Varying a nanobody against Arabidopsis CPL3

The nanobody in this series covered a mixed surface on RNA polymerase II C-terminal domain phosphatase-like 3 (CPL3) from Arabidopsis thaliana. Methionines there joined a leucine and a tyrosine from a helix to form a hydrophobic patch, while nearby loops offered acidic side chains and exposed backbone for hydrogen bonding. All structures and binding effects described here were predicted by computation, and none was measured.

The target sequence, which may represent a single domain: FASQKLSLVLDIDHTLLNSAKFNEVESRHEEILRKKEEQDREKPYRHLFRFLHMGMWTKLRPGIWNFLEKASKLYELHLYTMGNKLYATEMAKLLDPKGVLFNGRVISKGDDGDPLDGDERVPKSKDLEGVMGMESSVVIIDDSVRVWPQHKMNLIAVERYLYFPCSRRQFGLLGPSLLEL

The starting nanobody: EVQLVESGGGLVQPGGSLTLSCAASGFTFSEEWLAWYRQAPGKKRELVAGIYSGGSTSYDDSVKGRFTISRDNAKNSVYLQMNSLRAEDTAVYYCARTEISTGEGWTGVWGQGTLVTVSS

At the outset, the binder's W33 and Y52, in the CDR1 and CDR2 loops, lay against target M54 and L86. Its CDR3 loop reached target residues including N84, Y87 and G110.

The first variant carried G103V, at a CDR3 glycine that only grazed target D13, M82 and V147. It ranked about the same as the start, which remained the running best. The valine rested against target Q170 and F171, while binder G54 lost its backbone hydrogen bond to target H53, so gains and losses may have cancelled.

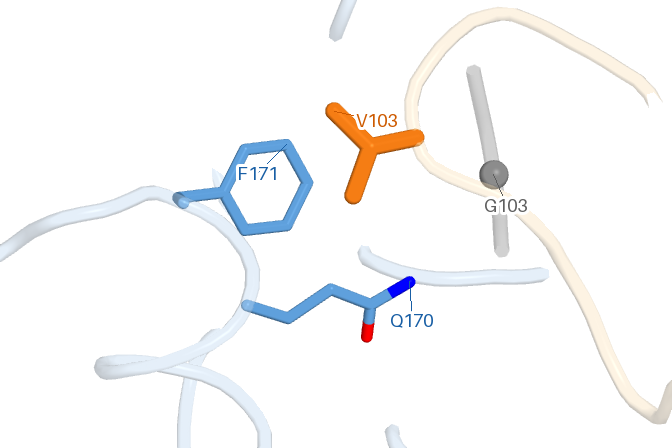
G103V near target Q170 and F171, with the old binder laid onto the new pose, the old residue in gray, the new in orange and target residues in blue. The close-ups each come from a single predicted structure, whose polar contacts are dashed; only those that persist from model to model count as bonds in the text.

W106Y exchanged a CDR3 tryptophan that leaned on target G110 and E120. The modelled interaction got stronger, and this variant became the running best. The tyrosine kept the G110 contact and met target N84, and binder I100 gained contact with target S19. The smaller ring probably fitted more easily between these polar loops.

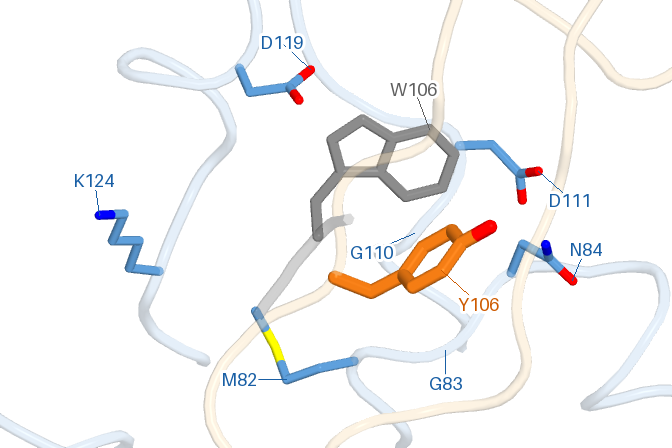
W106Y among target residues including M82, N84, G110 and D111.

Further along CDR3, G108E put glutamate in place of a glycine that lightly brushed target D119. The variant ranked far worse and was dropped. The binder could no longer be placed reliably on the target, which left no contacts to explain the result.

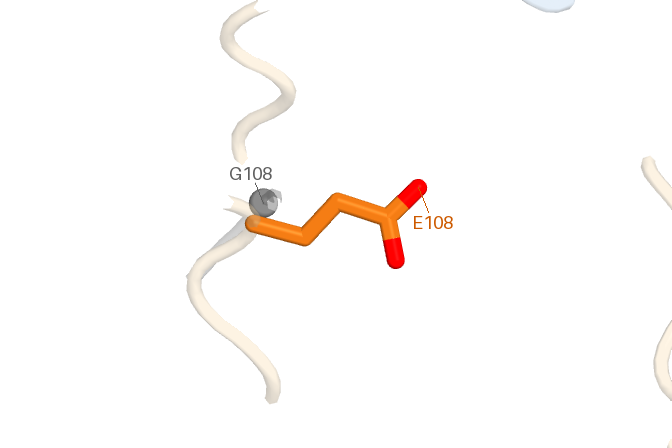
G108E, with the old binder laid onto the new pose.

S101N altered a CDR3 serine that hydrogen-bonded to target D13 and sat against Y87. Computed binding went down, so the serine stayed. The asparagine bonded to target T81 and contacted M82 and G83 instead, while binder Y52 lost its hydrogen bond to target E90. Accommodating the larger amide may have disturbed contacts well beyond CDR3.

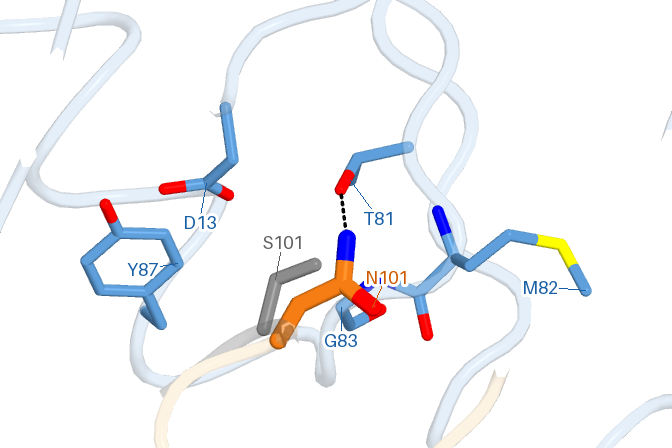
S101N with target D13, T81, M82, G83 and Y87.

G108D replaced the binder glycine near target D119 with aspartate. The modelled interface improved, and the mutation joined W106Y in the running best. The pose shifted, leaving the aspartate just within reach of target R121. Binder T98 gained a hydrogen bond to target N84, although binder D60 lost its salt bridge to target K85. Since glutamate had fared so differently with the same charge, the benefit probably depended on the shorter side chain and the pose it allowed.

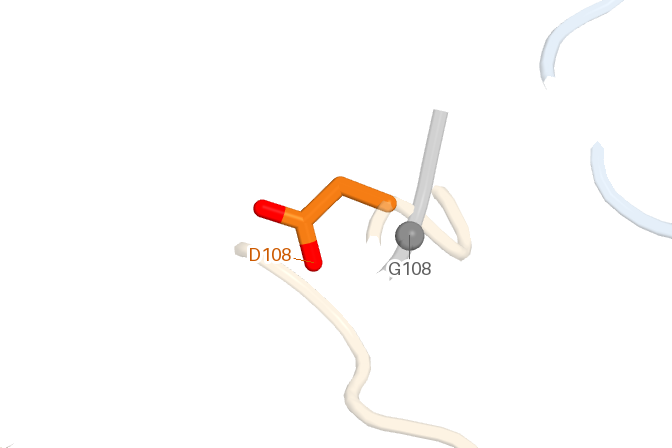
G108D in the binder's CDR3.

In CDR2, S58H changed a serine that made only glancing contact with target L86. Computed binding was essentially unchanged, and the running best stood. The histidine settled against L86 and T89 on the target helix, but the added contact evidently brought no net benefit.

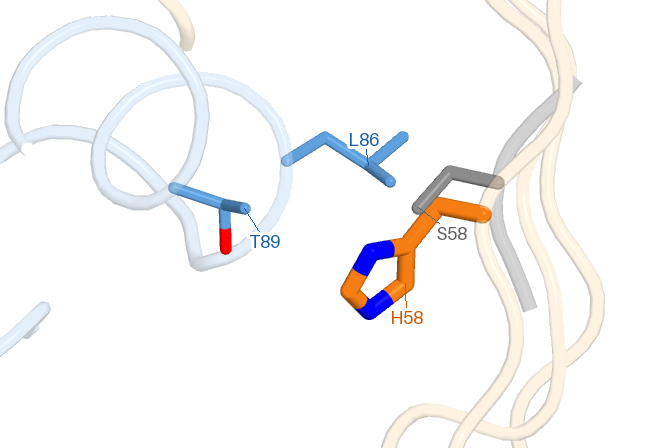
S58H beside target L86 and T89.

S58N swapped the same serine, at the edge of target L86, for asparagine. This variant ranked better and was carried forward. The asparagine made fuller contact with L86, while binder Y106 picked up target M82 and P123, and binder E104 eased away from the like charge of target D13. Histidine had also reached L86, so the advantage may have come from these distant adjustments.

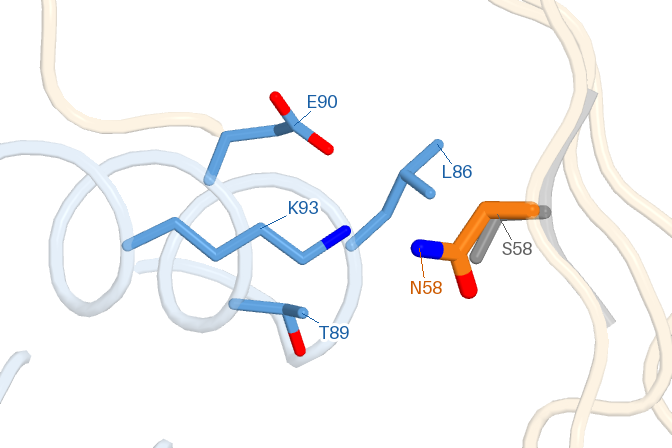
S58N with target L86, T89, E90 and K93.

E104I removed a CDR3 glutamate that touched target D13 and H14 and hydrogen-bonded to the latter. The modelled interaction got weaker, and the glutamate was retained. Isoleucine contacted target D13 and Y87, but its side chain could form no hydrogen bond, and binder R45 lost its bonds to the backbone of target D111 and G113. Polar bonding at this spot seemed to be worth the cost of keeping an acid near D13.

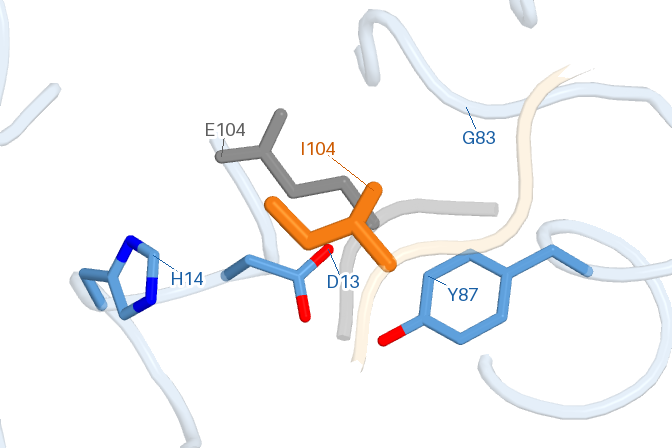
E104I with target D13, H14, G83 and Y87.

I100V trimmed a carbon from a CDR3 isoleucine that rested on target K21. The modelled interface deteriorated, so the running best did not change. Valine still touched K21 and added target M56, but binder S56 lost contact with target H53, and binder Y106 with target P123. The local contacts did not explain the decline, though those remote losses may have contributed.

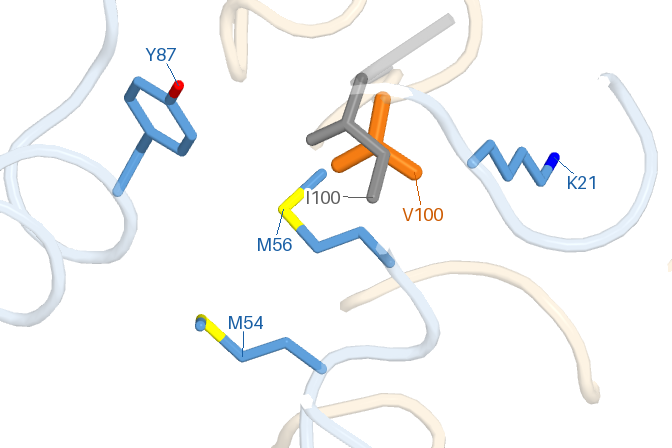
I100V with target K21, M54, M56 and Y87.

I100T replaced that isoleucine against target K21 with threonine. Computed binding went up slightly, enough to make this the running best. The threonine lay against target M56, and new hydrogen bonds linked binder Y52 to the backbone of target L86 and binder E104 to target T81. Threonine is close to valine in shape, so its hydroxyl may have made the difference, perhaps indirectly, as it showed no hydrogen bond to the target.

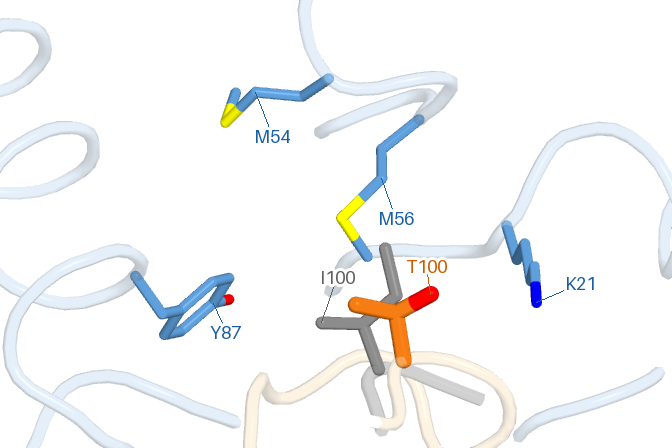
I100T with target K21, M54, M56 and Y87.

T100K then put a long, positive side chain where the binder's threonine met target M56. Computed binding fell sharply, and threonine was kept. The lysine formed a salt bridge with target D13 and touched M56 and Y87, but the backbone of binder G103 lost its hydrogen bond to Y87. The extra length probably displaced neighbouring parts of CDR3, at a cost the salt bridge could not repay.

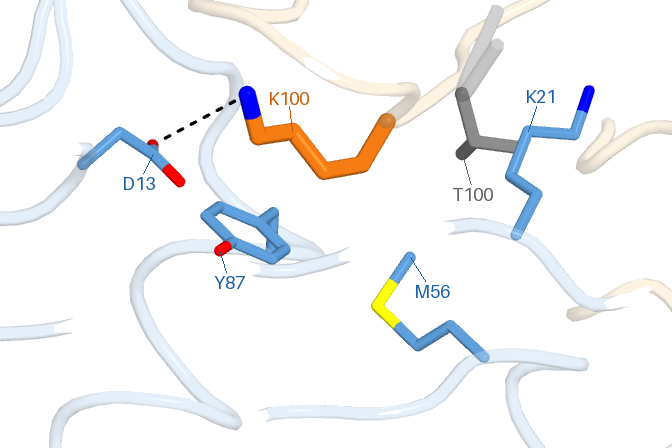
T100K with target D13, K21, M56 and Y87.

G103Y added an aromatic ring to the binder glycine whose backbone bonded to target Y87. The variant ranked far worse than the running best and was set aside. The tyrosine preserved that bond, contacted target A20, E24, C166 and Q170, and hydrogen-bonded to E24. Next door, however, binder E104 lost its bonds to target T81 and the backbone of G83. Valine had been tolerated here in the starting design, so the ring may simply have been too bulky for the loop as it now sat.

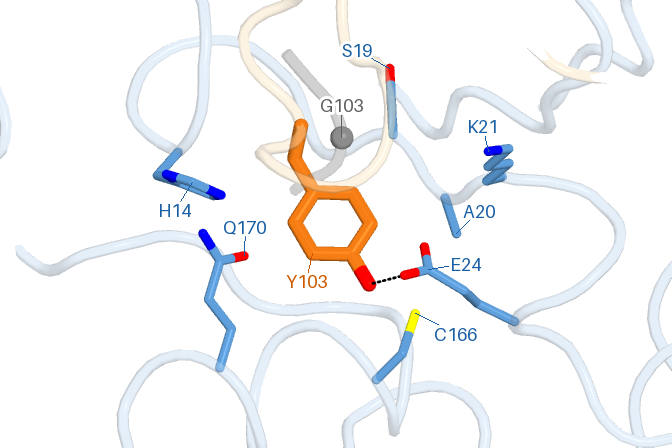
G103Y among target residues including A20, E24, C166 and Q170.

T100Q exchanged the binder threonine on target M56 for a longer, neutral amide. The modelled interaction got much weaker, and the mutation was not kept. Like lysine, glutamine reached target M56 and Y87 while the bond from binder G103 to Y87 disappeared. Binder T98 also lost its bond to target N84. The resemblance suggested that length mattered more than charge.

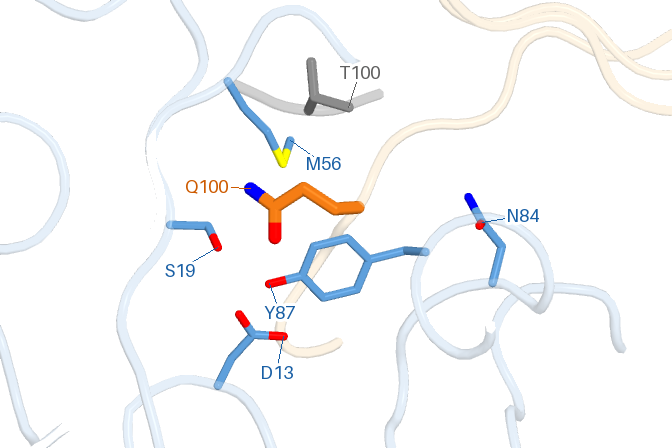
T100Q with target D13, S19, M56, N84 and Y87, the old binder laid onto the new pose.

D108L substituted leucine for the binder aspartate, whose backbone by now hydrogen-bonded to target R121. The modelled interface deteriorated badly, so aspartate stayed. The pose shifted, and leucine merely skimmed target G110, E120 and V122. Binder E32 lost its salt bridge to target K21, and binder T100 left target M56. A hydrophobic side chain probably found little to hold along this highly charged loop.

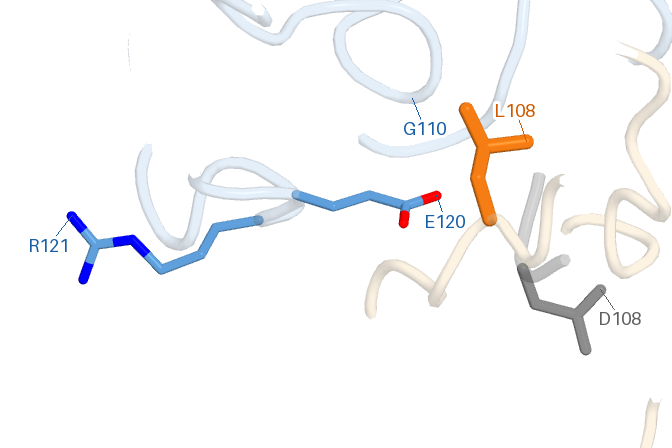
D108L near target G110, E120 and R121.

The best design overall combined S58N, I100T, W106Y and G108D. It ranked far better than the start, and its interface was predicted with confidence.

Its sequence: EVQLVESGGGLVQPGGSLTLSCAASGFTFSEEWLAWYRQAPGKKRELVAGIYSGGSTNYDDSVKGRFTISRDNAKNSVYLQMNSLRAEDTAVYYCARTETSTGEGYTDVWGQGTLVTVSS

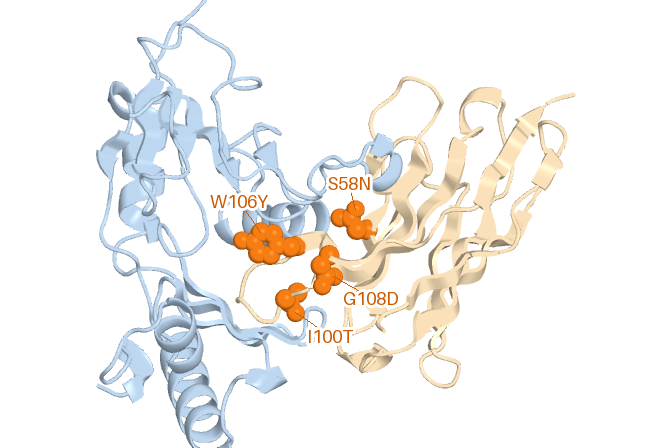
The whole final complex, with the target in pale blue, the binder in pale orange and the side chains that differ from the start as orange spheres.

Against this surface, the predictions favored a binder that covered the hydrophobic patch with aromatic rings and met the surrounding loops with hydrogen bonds. Binder W33 and Y52 covered target M54 and L86, supported by binder E32 pairing with target K21 and binder Y37 bonding to target D111. These positions were never varied, so their importance was inferred from contacts alone. In CDR3, T98, G105 and T107 bonded to target N84, G103 to target Y87, and E104 to target T81 and G83.

Among the binder positions that were varied, the predictions favored asparagine at 58, serine over asparagine at 101, glutamate over isoleucine at 104, tyrosine over tryptophan at 106, aspartate at 108 and, narrowly, threonine at 100. They disfavored valine and especially long side chains at 100, a large ring at 103, and glutamate or leucine at 108. Larger CDR3 side chains that gained contacts of their own while their neighbours lost hydrogen bonds were among the poorest trades for computed binding.